Reading a nanobody interface with RimM

The target is the ribosome maturation factor RimM from Alkaliphilus metalliredigens: MKKMLKVGQIVNTHGIKGELKVTSLSDYLERFEELEWVYIQGYDEKYYIGNIKYRPTTVILSFEGYDNINIVEQFKGKYVLIDESQRRELPEDTFYKADLIGLDGYTVEEVYLGKLVDIIQAGSNEVYVFRDKETNKDILIPAVKEFIPEISLEKKRITVDPIEGMIE

The starting binder is a nanobody of 120 residues: QVQLQESGGGLVQAGGSLRLSCAASGSLSSLDSMGWYRQAPGKQRELVAAIYSSGSTNYANSVKGRFTISRDNAANTVYLQMNSLKPEDTAVYYCNVQLDPNPEEIEIYWGQGTQVTVSS

Folding the sequences together gives this model.
């Protein structure tokens, strides 16, 4: 017995080039970007995802090699599935931004930096913005392992190891 | 839980016929589809034919017109009538049963497989 997990349902074809409109059954629409392949209910084949287009509550998917409405019309009504090996588990030290916002920042010397209020992109790296409610001052820490040795969702804290002059 | 009993394989001359059967037993209230896959040496397992709870069918292009899938709903048994057999049909044929028991999951059951050999 093999269990397959439902991540979407094909509700219709989209256009004539083999695209499919899919209602997401996953926790978030961007889940499909994390999948290299999926299965379709009733078929024991890997379907490699080609293009992805987002709509407010649906995703428009195409599959490599399935570029014609006549080939894909048979998939209407079927679930999009993943196997247990594709089940989402975050790699160690990987976090959703929404889970990090609101965590308390402390230095390794236990100096309070405030709460994480924003994550901004600076070149190739992200920057964590901490704001202390009492000072209303923003402290910007590059989100790299050297400066962020620990993130604990259980403790609701982010530990920062700054270099001299980074915080002041 | 579901158990599958396959039968009907064997050796047959090209142009001949065989009929495969697969009886499913156990907890089948959420049955979605029954069907047949095959795997030839050195090849990936491929769909041959499936019949869905709606009564609709799906066939691989290589077997259309030669193979017919049918189901006895009372016995929960699926049949594959294989006519005009060719050496290229030589493979292990696997019964496949899929259940749709809840909003989150599909359950897939495989038979042990039955050998079909078509001699020239």
């Amino acid at each position: 017995m093999k269990k397959m997990l439902k991540v979407g349902q094909i509700v219709n074809t989209h256009g004539i080039k083999g695209e499919l409109k899919v209602t997401s059954l996953s926790d978030y629409l961007e889940r499909f970007e994390e999948l290299e392949w999926v299965y379709i209910q009733g078929y024991d084949e890997k379907y490699y995802i080609g293009n992805i287009k987002y709509r407010p509550t649906t995703v428009i998917l195409s599959f490599e090699g399935y570029d014609n409405i006549n080939i894909v019309e048979q998939f209407k009504g079927k679930y999009v599935l993943i196997d247990e090996s594709q089940r989402r588990e975050l790699p160690e030290d990987t976090f959703y931004k929404a889970d990090l916002i609101g965590l308390d920042g402390y230095t390794v010397e236990e100096v309070y930096l405030g709460k994480l209020v924003d994550i901004i992109q600076a070149g190739s790296n992200e920057v964590y913005v901490f704001r202390d409610k009492e000072t209303n001052k923003d402290i910007l820490i590059p989100a790299v392992k050297e400066f962020i040795p620990e993130i604990s969702l259980e403790k609701k804290r982010i530990t920062v190891d700054p270099i001299e002059g980074m915080i002041e | 839980q579901v158990q599958l009993q396959e039968s009907g394989g064997g050796l047959v001359q090209a142009g001949g016929s065989l009929r495969l059967s697969c009886a499913a037993s156990g907890s089948l209230s959420s049955l979605d589809s029954m069907g047949w896959y095959r795997q030839a040496p050195g090849k990936q397992r491929e769909l041959v034919a499936a019949i869905y709870s709606s009564g609709s069918t799906n066939y691989a292009n290589s077997v259309k017109g030669r193979f017919t899938i049918s189901r006895d709903n009372a016995a929960n048994t699926v049949y594959l009538q294989m006519n005009s057999l060719k050496p290229e049909d030589t493979a292990v044929y696997y019964c496949n049963v899929q259940l749709d028991p809840n909003p989150e999951e599909i359950e897939i059951y495989w038979g042990q497989g039955t050998q079909v050999t078509v001699s020239s």

The site includes the target's N-terminal stretch, Met1 to Lys6, and a loop around Gln41 to Asp44. The binder's CDR3 runs along that stretch as a strand, with residues 104, 106 and 108 pairing through their backbones with target Lys6, Met4 and Lys2. CDR1 and the framework meet the loop. Numbering is sequential along each chain and follows no antibody scheme.

None of these binders has been made or assayed, so every structure and outcome is computed. Each mutant is built on, and compared with, the parent sequence, meaning the best design so far.

1. Q: Binder Tyr109, in CDR3, rests against target Met1. Is Y109R predicted to be a tighter or a looser binder than the parent sequence? A: Looser, and it is dropped. The mutant has no reliable pose, so its contacts are unknown. An aromatic ring suits a methionine neighbour, whereas arginine may be unwelcome so close to the positive target residues Lys2 and Lys3.

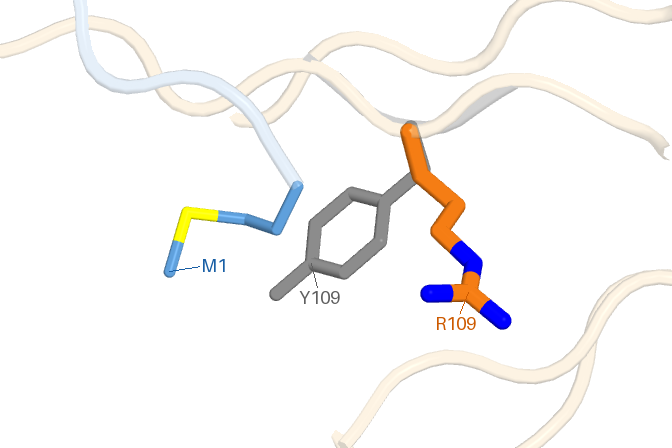
Y109R is overlaid on the parent's pose beside target Met1, with the old side chain in gray, the new one in orange and the target in blue. Only one of the repeated predictions is pictured each time, with dashes for its possible hydrogen bonds; the description keeps to bonds found in a majority of the models.

2. Q: Binder Ile108 pairs with the backbone of target Lys2 and packs against Met4. How does I108D alter recognition of the target? A: Predicted recognition worsens, and the parent stays. No convincing complex emerges. Aspartate offers little to the greasy Met4 side chain and is costly to shield from water, which probably unsettles this end of the strand.

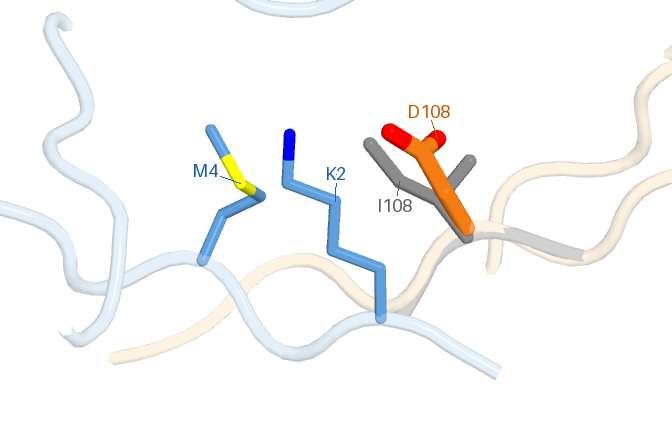
I108D is overlaid on the parent's pose near target Lys2 and Met4.

3. Q: Binder Ile106 pairs with the backbone of target Met4 and lies against Lys6 and Leu81, while Ile108 covers the Met4 side chain. Would I106E+I108Y bind better or worse than the parent sequence? A: Far worse, by prediction, so neither substitution is kept. The binder cannot be placed with confidence. A charge beside Leu81 or a bulky ring beside Met4 could each be responsible, and this mutant cannot separate them.

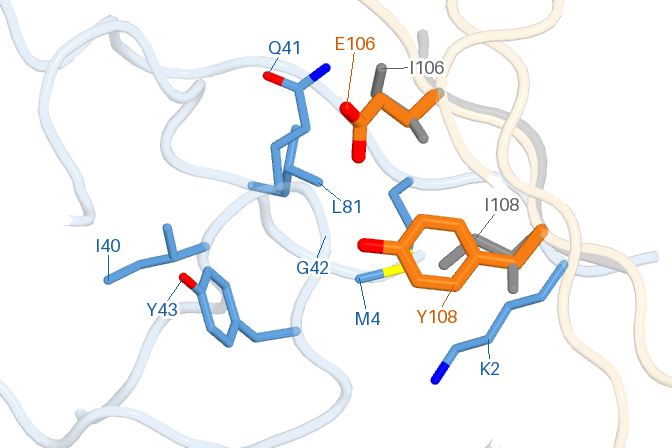
I106E+I108Y is overlaid on the parent's pose near target Lys2, Met4, Gln41 and Leu81.

4. Q: Binder Asp32, in CDR1, hydrogen-bonds to target Gln41, and Ile106 contacts Met4, Lys6 and Leu81. Is D32Y+I106N expected to bind more tightly or more loosely? A: Much more loosely in the model, and it is discarded. Again the pose is uncertain. A second polar replacement at 106 suggests that this position needs a hydrophobic side chain, although the large tyrosine at 32 may contribute.

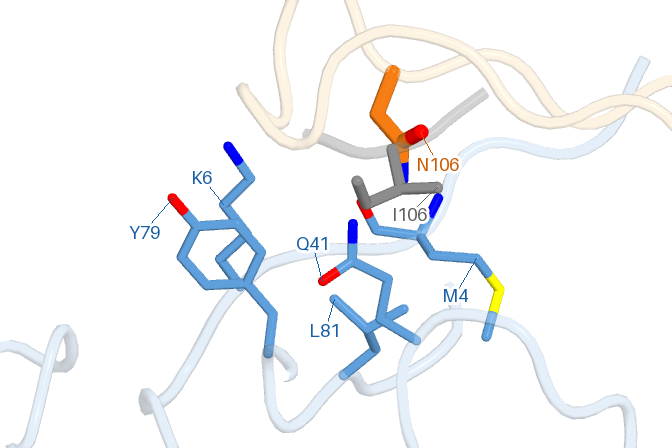
I106N is overlaid on the parent's pose among target Met4, Lys6, Gln41, Tyr79 and Leu81.

5. Q: In CDR3, binder Gln98 grazes target Gln41 and Gly42, and Glu107 lies against Met1. What does Q98E+E107A do to recognition? A: Computed recognition worsens, so the parent stands. There is no dependable pose to inspect. Glu98 would bring a negative charge toward the loop carrying target Asp44, while Ala107 offers less surface to Met1. Either could matter.

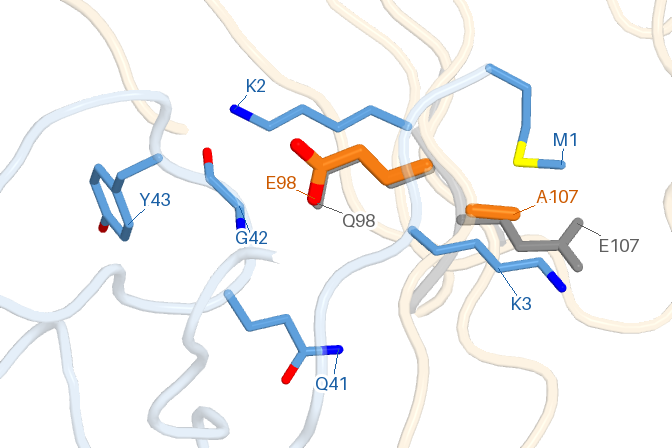
Q98E+E107A is overlaid on the parent's pose near target Met1 to Lys3 and Gln41 to Tyr43.

6. Q: Binder Asp32 makes a hydrogen bond to target Gln41. Would D32T alone bind better or worse? A: Neither; predicted binding is about the same, and Asp32 is retained. Thr32 only brushes Gln41, while binder Glu104 and Glu105 pick up contacts with target Lys97 and Ala98, respectively. The hydrogen bond seems to be worth little, or those small gains offset its loss.

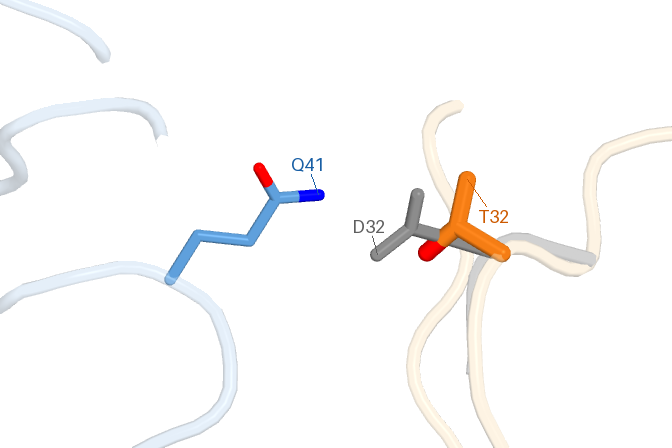
D32T is shown beside target Gln41, with the old binder overlaid on the new pose.

7. Q: Binder Ile106 packs against target Lys6 and Leu81, and Ile108 against Met4. Is I106L+I108L a tighter or a looser binder? A: It is predicted to be tighter and becomes the parent sequence. Both backbone pairings survive. Leu106 lies against Gln41 and Leu81, Leu108 stays on Met4, and binder Glu105 gains a contact with target Ala98. Leucine is as hydrophobic as isoleucine but branches farther from the backbone, which may fit this surface better. The credit belongs to the pair.

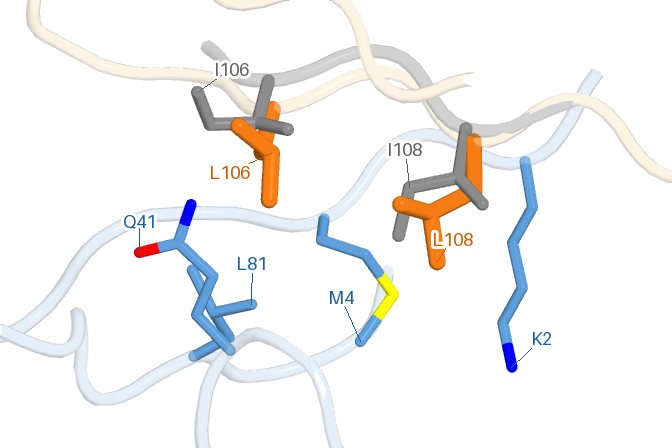
I106L+I108L is shown with target Lys2, Met4, Gln41 and Leu81, with the old binder overlaid on the new pose.

8. Q: Binder Tyr52, in CDR2, hydrogen-bonds to target Lys78. How does Y52F change recognition? A: Modelled recognition improves, and the substitution is carried forward. Phe52 packs against Gly42, Tyr43 and Lys78. Binder Leu47 and Ala50 also close onto target Tyr43, and binder Tyr37 moves its hydrogen bond from the backbone of Gly42 to that of Asp44. Removing the hydroxyl apparently lets this face settle around Tyr43, trading one polar bond for broader packing.

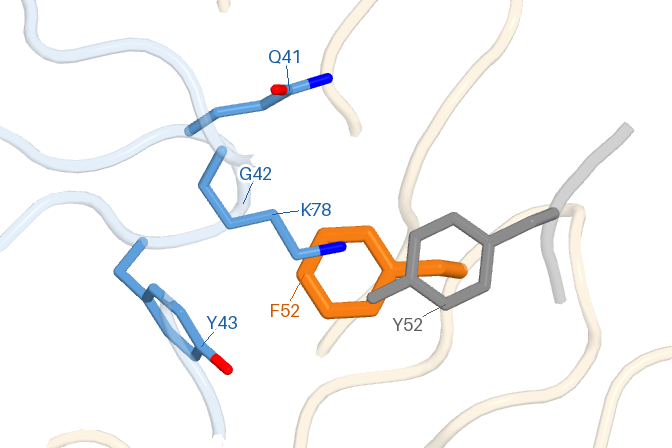
Y52F is shown with target Gln41, Gly42, Tyr43 and Lys78.

9. Q: Binder Asp32 still bonds to target Gln41, and Leu108 pairs with Lys2 while touching Met4 and Asp44. Would D32T+L108Y bind better or worse than the parent sequence? A: The prediction is far worse, and both are set aside. Thr32 hardly reaches Gln41. Tyr108 keeps the old contacts and adds Leu81 and a hydrogen bond to the Tyr43 backbone. However, binder Ala50 leaves target Tyr43, Glu104 leaves Lys97, and Trp110 loses its hydrogen bond to Asp44. Since D32T was neutral in an earlier parent, the likelier cause is the large ring, whose local gains may disturb the fit elsewhere.

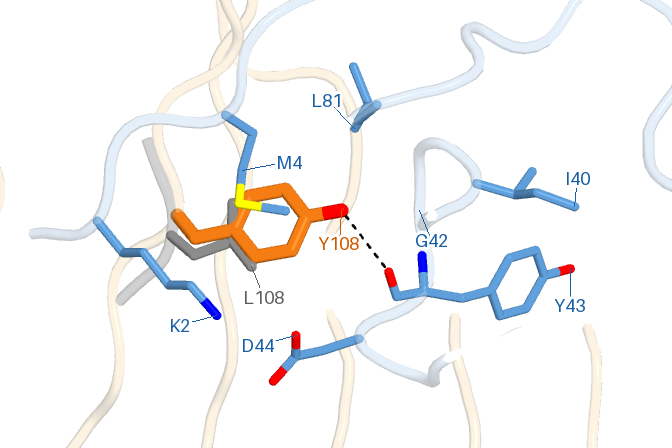
L108Y is shown with target Lys2, Met4, Tyr43, Asp44 and Leu81.

10. Q: In the current parent, binder Glu105 forms a salt bridge with target Arg87 and touches Ala98. Is E105K a tighter or a looser binder? A: It is computed to be much looser and is not kept. No trustworthy pose remains. Lysine puts a positive charge near Arg87 and the target's lysine-rich N-terminus, so repulsion is a plausible cause. Reversing a charge does not tell us whether the salt bridge itself is needed.

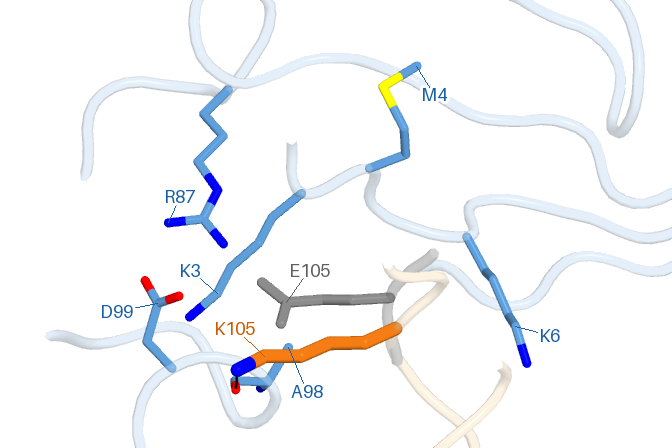
E105K is shown with target Lys3, Lys6, Arg87 and Ala98.

11. Q: Binder Glu104 pairs with the backbone of target Lys6 and lies across Lys97, Ala98 and Ile101, while Leu108 touches Met4 and Asp44. How does E104D+L108I affect recognition? A: Predicted recognition worsens greatly, and the parent is unchanged. Asp104 hydrogen-bonds to the Ala98 backbone but no longer reaches Lys97 or Ile101, and Ile108 loses Asp44. Binder Ala50 and Phe52 also lose contacts with the target loop, and Tyr37 exchanges its hydrogen bond there for a touch on Gly42. Both substitutions seem to reduce reach, though their shares are unknown.

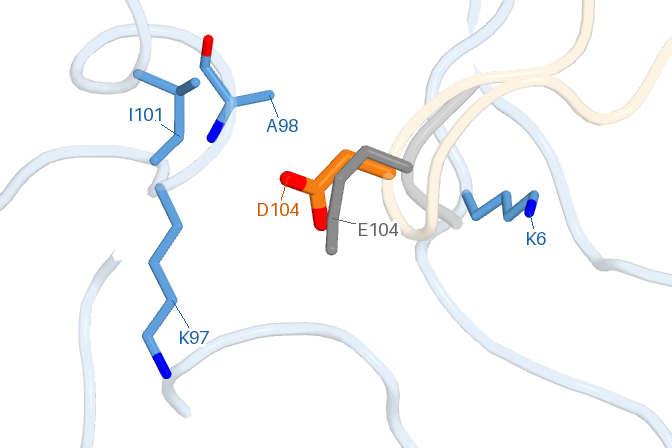
E104D is shown with target Lys6, Lys97, Ala98 and Ile101.

12. Q: Binder Glu104 lies across target Lys97, Ala98 and Ile101, and Glu105 bridges to Arg87. Would E104F+E105A bind better or worse? A: Far better, in the prediction, and it becomes the parent sequence. Phe104 keeps the backbone pairing and all three side-chain partners, and extends to Ile119. Ala105 gives up the salt bridge and sits against Lys3 and Leu5. Binder Asn102 gains a hydrogen bond to the Ala98 backbone, while Pro103 bonds to Lys6 and packs against Ile101. The ring probably covers a hydrophobic patch that glutamate served poorly, with alanine perhaps letting the loop draw closer.

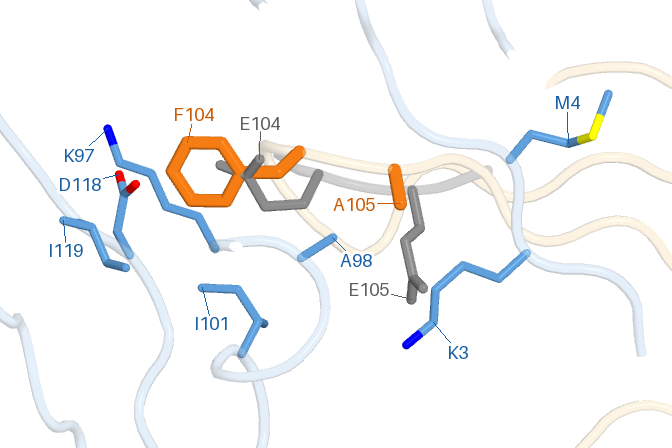
E104F+E105A is shown with target Lys3, Lys97, Ala98, Ile101 and Ile119.

13. Q: Binder Gln98 now touches target Gly42 and hydrogen-bonds to its backbone, and Phe104 covers Lys97, Ala98, Ile101 and Ile119. Is Q98E+F104E a tighter or a looser binder? A: Much looser, as modelled, so it is dropped. Its placement is unresolved. Glutamate lacks the amide that can donate a hydrogen bond at 98 and the ring that covers the patch at 104, so both losses may count.

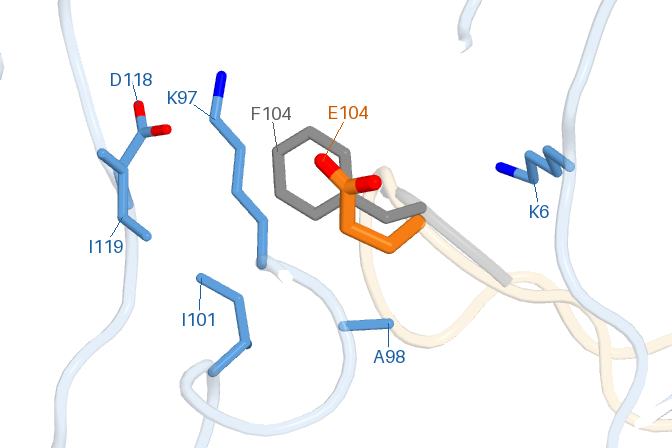
F104E is shown with target Lys6, Lys97, Ala98, Ile101 and Ile119.

14. Q: Binder Phe104 reaches target Ile101 and Ile119, and Leu108 touches Met4 and Asp44. How does F104E+L108I alter recognition? A: Computed recognition is far poorer, and the parent stays. Both backbone pairings hold, but Glu104 misses the two isoleucines and Ile108 misses Asp44. The hydrogen bonds from binder Asn102 to Ala98 and Pro103 to Lys6 disappear, as does the Ala50 contact with Tyr43. Strand pairing alone appears insufficient without the surrounding packing.

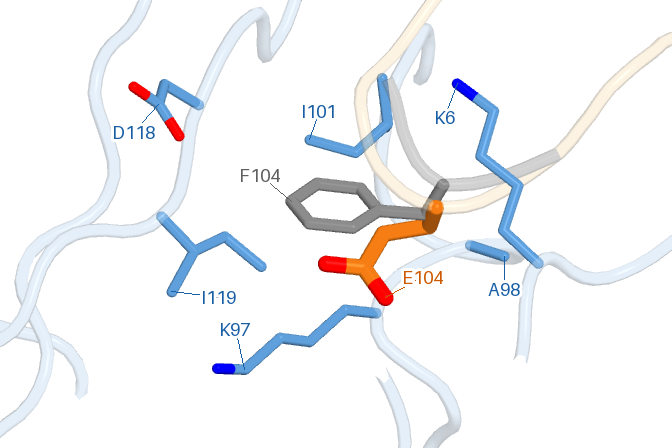
F104E is shown with target Lys6, Lys97, Ala98, Ile101, Asp118 and Ile119.

15. Q: Binder Phe104 spans the patch from target Lys97 to Ile119, and Ala105 sits against Lys3 and Leu5. Would F104L+A105L bind better or worse? A: It is predicted to bind far worse and is not adopted. Leu104 retains Lys97 and Ala98 but reaches neither isoleucine. Leu105 touches Leu5 and Ala98, and binder Pro103 comes away from Ile101 and Asp118. Hydrophobicity alone seems inadequate: leucine may be too small at 104, too large at 105, or both.

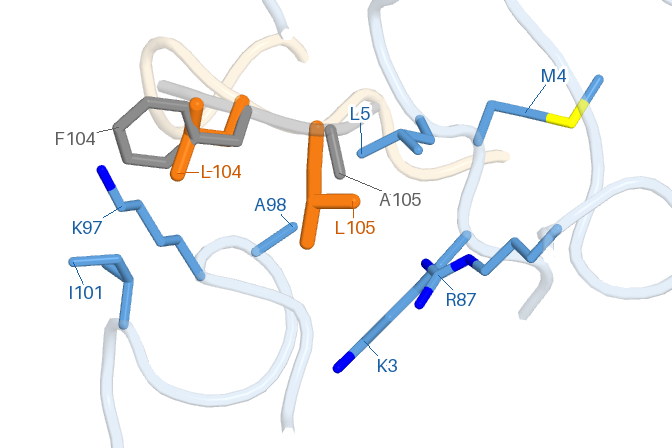
F104L+A105L is shown with target Lys3, Leu5, Lys97, Ala98 and Ile101.

The best design is mutant 12, which carries Y52F+E104F+E105A+I106L+I108L. It has a confidently modelled interface and is predicted to bind far better than the starting nanobody.

Its sequence is: QVQLQESGGGLVQAGGSLRLSCAASGSLSSLDSMGWYRQAPGKQRELVAAIFSSGSTNYANSVKGRFTISRDNAANTVYLQMNSLKPEDTAVYYCNVQLDPNPFALELYWGQGTQVTVSS

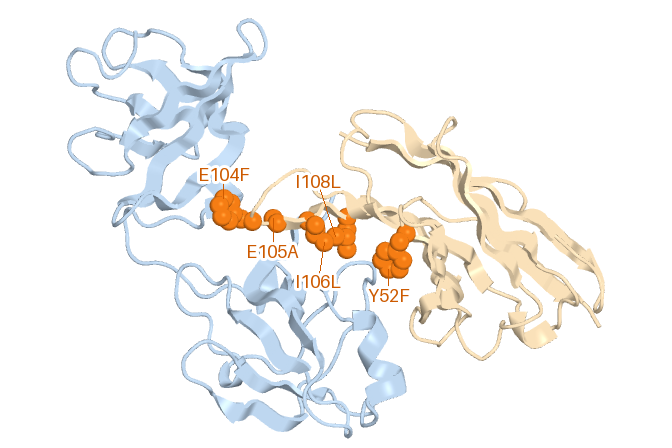
The final complex shows the target in pale blue, the binder in pale orange, and side chains that differ from the start as orange spheres.

The predictions favor a CDR3 strand paired with target Lys2, Met4 and Lys6 and supported by well-fitted hydrophobic side chains. The preferred set is phenylalanine at binder position 104, reaching target Ile101 and Ile119, a small alanine at 105, and leucines at 106 and 108, against Leu81 and Met4. These choices arose in pairs, so their individual worth is uncertain. On the neighbouring face, phenylalanine at 52 is favored for packing around target Tyr43. Gln98 and Tyr109 are best retained, while position 32 tolerates threonine.

The predictions disfavor positive charge at 105 or 109 and aspartate at 108. With less certainty, because other substitutions came with them, they also argue against polar residues at 106, tyrosine at 108, glutamate at 98 and smaller side chains at 104. At this site, they reward a close fit across the whole interface more than any one added hydrogen bond.